User: The target is the Type I restriction enzyme HsdR N-terminal domain-containing protein from a Saprospiraceae bacterium.

Target sequence: MRPLKVHLISFHGFLQTRKQDQKTTIWDPVRRKYVVLTPEEWVRQLLVQYLIQSCHISRNRIAIEKQFSLYGQVRRFDLMLIDDSFKPWLLAECKEPDTPIDQPVFDQVFQYNLHFQVPYCLVTNGNQAYLLQFQHLQDEELSPTYSFVQEFPVQSG

Starting binder: MDLKPLLVLPYESKSGRKKILFVFEDENGKAFAVVYDPKTKEVIPFEEEIPKEIFLEAVLKYLKENQ

A model of the two together, with the target as the first chain:
Amino acid sequence: MRPLKVHLISFHGFLQTRKQDQKTTIWDPVRRKYVVLTPEEWVRQLLVQYLIQSCHISRNRIAIEKQFSLYGQVRRFDLMLIDDSFKPWLLAECKEPDTPIDQPVFDQVFQYNLHFQVPYCLVTNGNQAYLLQFQHLQDEELSPTYSFVQEFPVQSG
Amino acid sequence: MDLKPLLVLPYESKSGRKKILFVFEDENGKAFAVVYDPKTKEVIPFEEEIPKEIFLEAVLKYLKENQ
Repeated sequence: MRPLKVHLISFHGFLQTRKQDQKTTIWDPVRRKYVVLTPEEWVRQLLVQYLIQSCHISRNRIAIEKQFSLYGQVRRFDLMLIDDSFKPWLLAECKEPDTPIDQPVFDQVFQYNLHFQVPYCLVTNGNQAYLLQFQHLQDEELSPTYSFVQEFPVQSG
Repeated sequence: MDLKPLLVLPYESKSGRKKILFVFEDENGKAFAVVYDPKTKEVIPFEEEIPKEIFLEAVLKYLKENQ
């Protein structure tokens, strides 16, 4: 297992938090509102800033905590990236900071992506980050597999 | 090393254990994250370059001052 080369805590300075009604809230530039800050949301917002600031992903190509209808079945996702044709190409799962990311997590992500069939899945707890690149998702003869990628994919111009 | 708290976030982990996420800033503006377990009184830092005792002292100072 080779991790994605990123240091997510270095993006903490881009986060905008404030106190609201005895709760800490955090600005979400994707959903364009303050949301309640939880440990998972803190991780998600670090990831959002990494995607915007270092990966140069437009916030308009990021979707957070929405539903996707597939074959008449509703599937929820944590974070999704869409390409220039509005086609999903990456799913991300954000875990709480003290949740270890290991083989059982990758097995769950693999099963999960059988429904969405996107080429990339990212999983992070804010400290660890892994990027899985899938092969053979729509192959008639070969079973789906994945490999670990250490660098975020460069966008085509 | 002087560590200034930027974020203190109590939460309940998936196992039902109460934890606190701390984010500290050093004199140079660098951020450090640690998870504190009030039951064991131990810290789990995201980075291992800095001794745990430094983070634990900062956590305990914060908790004493904010009781």

Reply: All structures and binding changes here are computed predictions, not measurements.

User: The first step is L21→I/F46→W. Binder L21 rests on target W42, and binder F46 on target W42, P97, G126 and N127. What happens?

Reply: The modelled interface deteriorates sharply, and the binder cannot be placed reliably. Branching at 21 or extra bulk at 46 may spoil the fit around W42, but their effects cannot be separated.

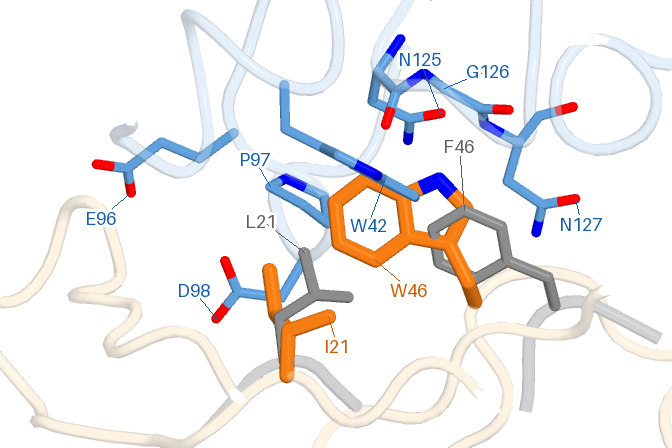
L21→I/F46→W laid onto the earlier pose near target W42, P97 and N127, with old side chains gray, new ones orange and target residues blue. Throughout, dashed lines are the polar contacts of just the one model drawn; the text goes by what most predictions agree on, which may be fewer bonds.

User: The starting design remains the template, then. What about V23→L, where the valine touches target H12 and W42?

Reply: Predicted affinity decreases. Leucine keeps H12, but both it and binder A33 lose W42, despite new contacts elsewhere. The longer side chain probably shifts how the sheet sits.

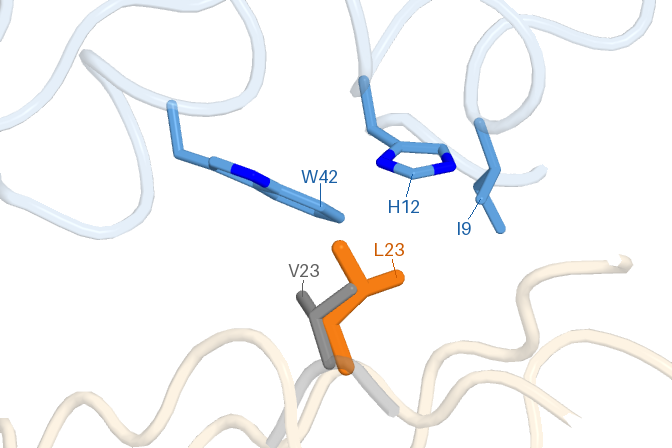
V23→L with target I9, H12 and W42.

User: Next is L9→S/F46→H. Binder L9 lies against target L37, T38 and P39, and F46 against the patch around W42 and P97.

Reply: This pair is expected to hurt badly, and no dependable binding mode emerges. Both substitutions make hydrophobic contact residues more polar, so either could be responsible.

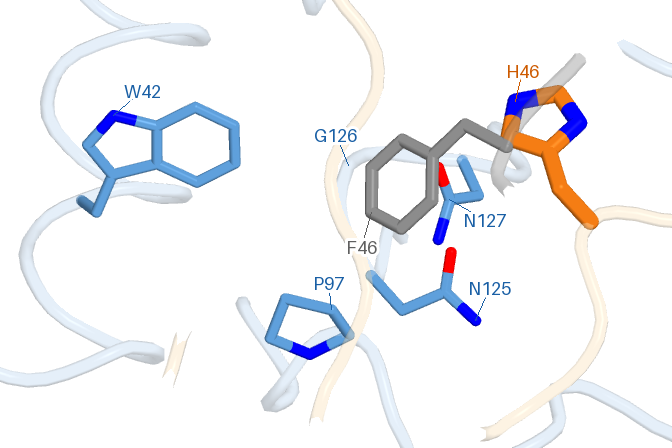
F46→H with target W42, P97, G126 and N127.

User: And L21→W, replacing the leucine on target W42?

Reply: Predicted affinity decreases steeply. Tryptophan reaches target P39, W42 and P97, but binder L7 and V23 lose target H12, and binder A33 loses target I9. The large ring seems to prop the surfaces apart.

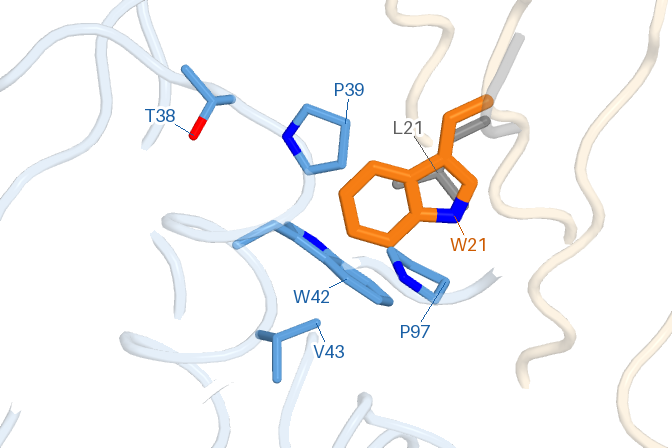
L21→W with target P39, W42 and P97.

User: Binder E47, in a loop, hydrogen-bonds to target H7. How does E47→L fare?

Reply: The modelled interface improves, and this becomes the template. Leucine gives up the hydrogen bond and only grazes target N127, so the contacts do not explain the gain. Perhaps this edge is a costly place to shield a charge from water.

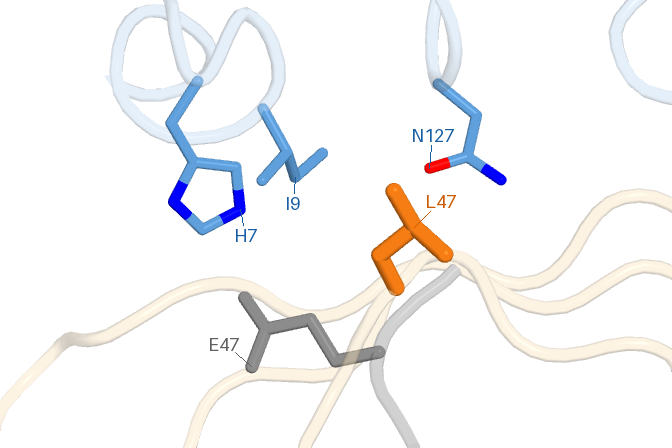
E47→L with target H7, I9 and N127.

User: What about F32→R/V34→A? Binder F32 brushes target I9, and V34 makes no lasting contact.

Reply: Predicted affinity increases, so both substitutions join L47 in the template. Arginine still only brushes I9 and alanine stays clear, but binder L47 now rests against target H7. The effect may be indirect, through the sheet's shape, and neither substitution can be credited alone.

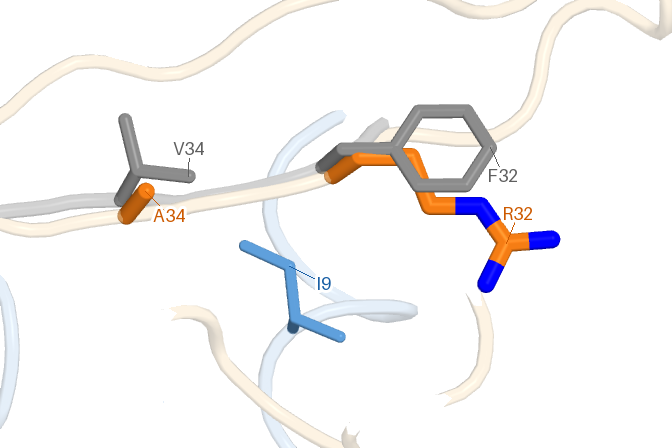
F32→R/V34→A with target I9.

User: Now L9→A/E12→N. Binder L9 covers target L37, T38 and P39, while binder E12 skims target E96.

Reply: The modelled interface deteriorates greatly. Asparagine still skims E96, but alanine loses the leucine's contacts. Binder K14 also loses its backbone hydrogen bond to E96 and sits near the like charge of target K95. Lost hydrophobic packing is a plausible cause, though it is not isolated.

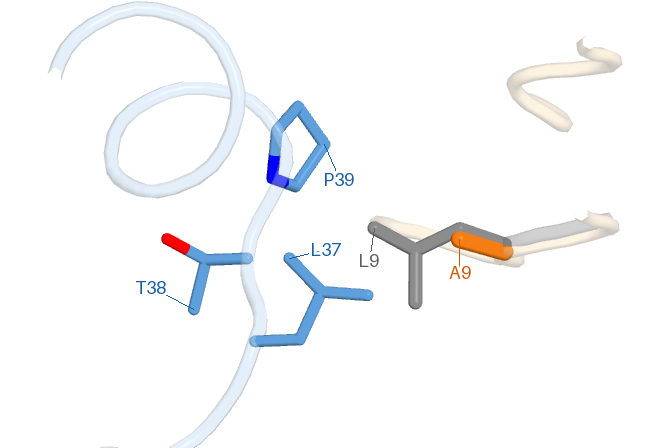
L9→A with target L37, T38 and P39.

User: With E12→D/K19→Y, the binder changes that glutamate near target E96 and a lysine salt-bridged to target D98. The result?

Reply: A large decrease in predicted affinity. Aspartate remains peripheral, tyrosine leans on D98 without pairing its charge, and binder A33 loses target W42. The missing salt bridge is the likelier cause, although both substitutions could contribute.

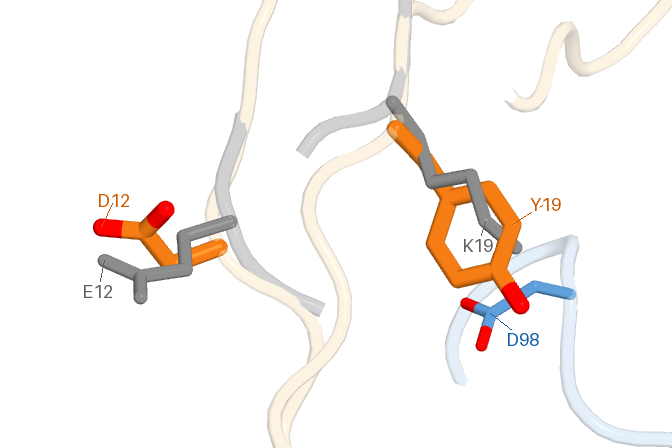
E12→D/K19→Y with target D98.

User: Consider R32→M/L47→M. Binder R32 grazes target I9, while L47 touches target H7 and hydrogen-bonds through its backbone to target N127.

Reply: Together they are expected to hurt. Position 32 still grazes I9, but M47 holds neither H7 nor N127. Flexible methionine may seat the loop less well, though losing the arginine could also matter.

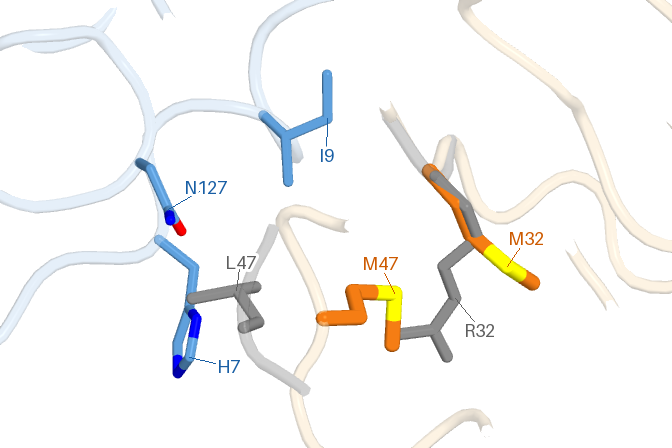
R32→M/L47→M with target H7, I9 and N127.

User: What does V23→L/A31→E do? Binder V23 meets target H12 and W42, and binder A31 meets target I9 and H12.

Reply: The modelled interface deteriorates markedly. Leucine keeps the valine's partners and adds I9, while glutamate trades H12 for target S10. As with V23→L alone, binder A33 loses W42. Crowding is a likely reason, possibly compounded by a charge against hydrophobic I9.

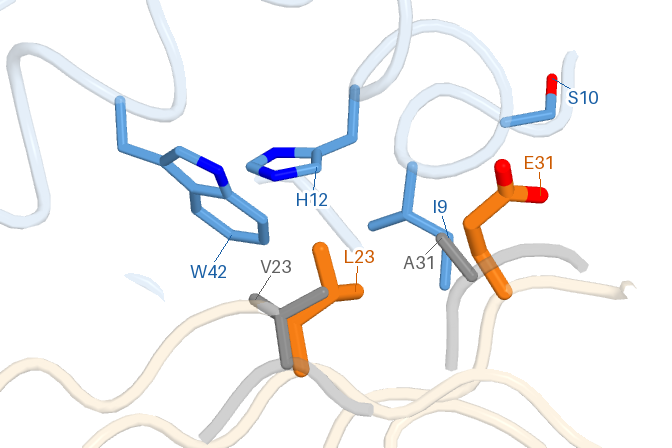
V23→L/A31→E with target I9, S10, H12 and W42.

User: Then comes K14→Q/A33→M. Binder K14 touches target E96 and forms a backbone hydrogen bond with it, and binder A33 sits against target I9 and W42.

Reply: Predicted affinity decreases substantially. Glutamine lets go of E96, and methionine keeps I9 but swaps W42 for target P97 and G126. Binder F46 loses W42 too, suggesting that methionine intrudes on its space, though the loss at E96 may share the blame.

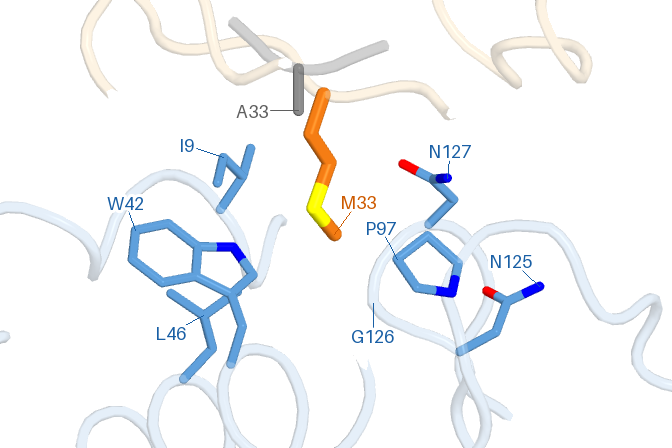
A33→M with target I9, W42, P97 and G126.

User: In the template, binder L21 contacts target W42 and P97. How about L21→F?

Reply: It is expected to hurt considerably. The ring adds target P39, but binder L7, K14 and A33 lose their contact with target H12, hydrogen bond to E96 and contact with I9, respectively. As with tryptophan, a local gain seems to cost the wider fit.

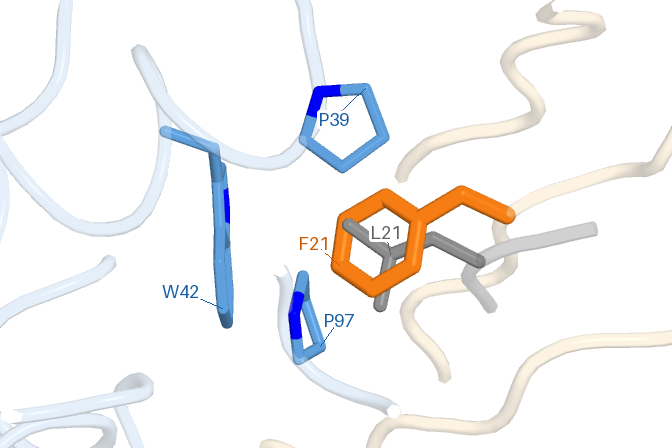
L21→F with target P39, W42 and P97.

User: And F46→L alone, at the ring touching target W42, P97, G126 and N127?

Reply: The modelled interface deteriorates. Leucine keeps W42, P97 and N127 but exchanges G126 for target I9, which binder A31 loses. A flat aromatic ring probably covers this patch better.

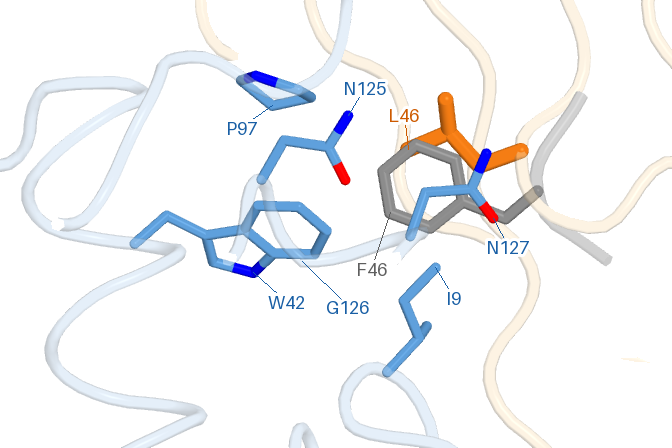
F46→L with target I9, W42, P97, G126 and N127.

User: What follows from L21→D, at the leucine against target W42 and P97?

Reply: Predicted affinity decreases drastically, with no trustworthy placement of the binder. A carboxylate against these hydrophobic rings would likely shed water without finding a compensating partner.

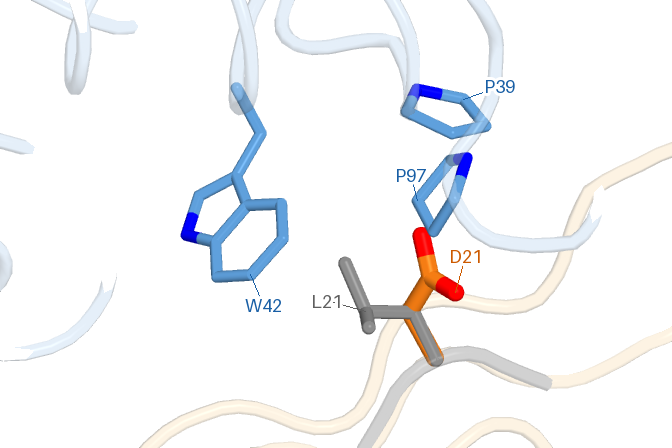
L21→D laid onto the earlier pose, with target P39, W42 and P97.

User: Binder L7 lies against target H12 and L37. What does L7→Y bring?

Reply: The substitution is expected to hurt. Tyrosine keeps those partners and hydrogen-bonds to target H12 and W42, but binder L9 loses target T38 and binder A33 loses target I9. The new bonds apparently fail to repay the disturbed packing.

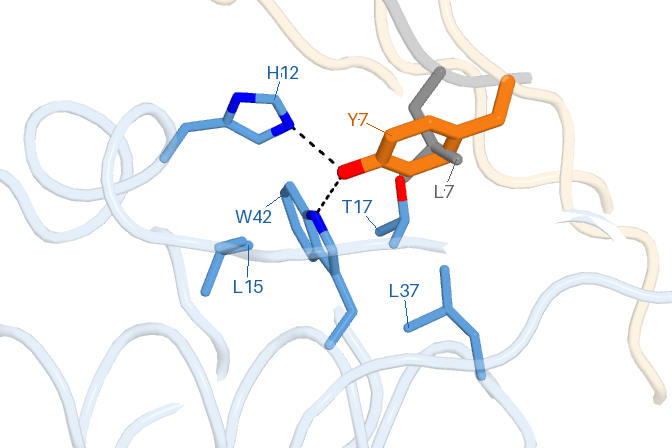
L7→Y with target H12, L37 and W42.

User: Next, V23→F/F46→N. Binder V23 touches target H12 and W42, and F46 spans target W42, P97, G126 and N127.

Reply: Here the modelled interface deteriorates severely. F23 adds target I9, but N46 is out of contact, binder L7 loses target H12 and L37, and binder Y11 loses its hydrogen bond to target D98. Bulk at 23 and a vacated patch at 46 may both move the binder.

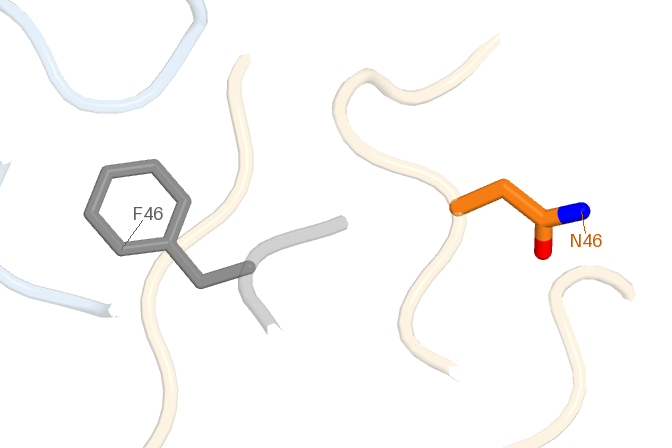
V23→F/F46→N seen at position 46, with the old binder laid onto the new pose and no target residue near enough to draw.

User: And S13→F, where the binder's serine only skims target E96 and D98?

Reply: Predicted affinity decreases sharply. Phenylalanine presses against target P39, E96 and D98, while binder Y11 loses its hydrogen bond to D98 and binder L47 leaves target H7. The ring probably crowds an acidic loop better served by polar partners.

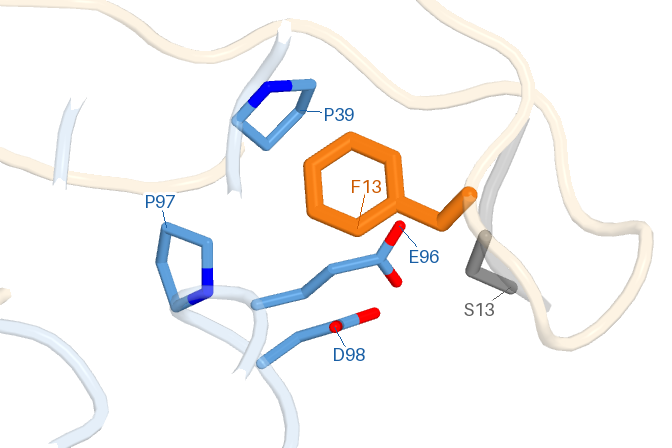
S13→F with target P39, E96, P97 and D98.

User: Which design is best overall, and what does this target want?

Reply: The best is the template carrying F32→R/V34→A/E47→L, with a confidently modelled interface and a large increase in predicted affinity over the start.

Final binder: MDLKPLLVLPYESKSGRKKILFVFEDENGKARAAVYDPKTKEVIPFLEEIPKEIFLEAVLKYLKENQ

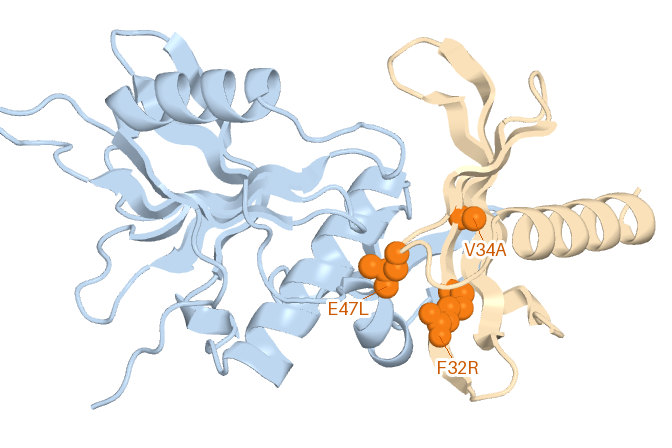
The final complex, with the target pale blue, the binder pale orange and the side chains changed by F32→R/V34→A/E47→L as orange spheres.

The predictions favor a closely fitted hydrophobic face around target W42. Binder L21 and aromatic F46 cover W42 and P97, compact V23, A31 and A33 fit the surface formed by target I9, H12 and W42, and binder L7 and L9 cover the stretch from target H12 to L37 and P39. At the target's acidic loop they favor polar partners: binder K19 and Y11 for D98, and K14 for E96, with a small residue at 13. Leucine is preferred to glutamate at binder 47, beside target H7 and N127, and R32 with A34 is favored as a pair. The preferences at 9, 14, 19, 31 and 33 rest on paired substitutions and are less certain, while Y11 is never varied.

The predictions disfavor extra bulk at binder 7, 13, 21 and 23, a negative charge at 21, and giving up the ring at 46. New contacts at one position often come at the expense of the fit elsewhere.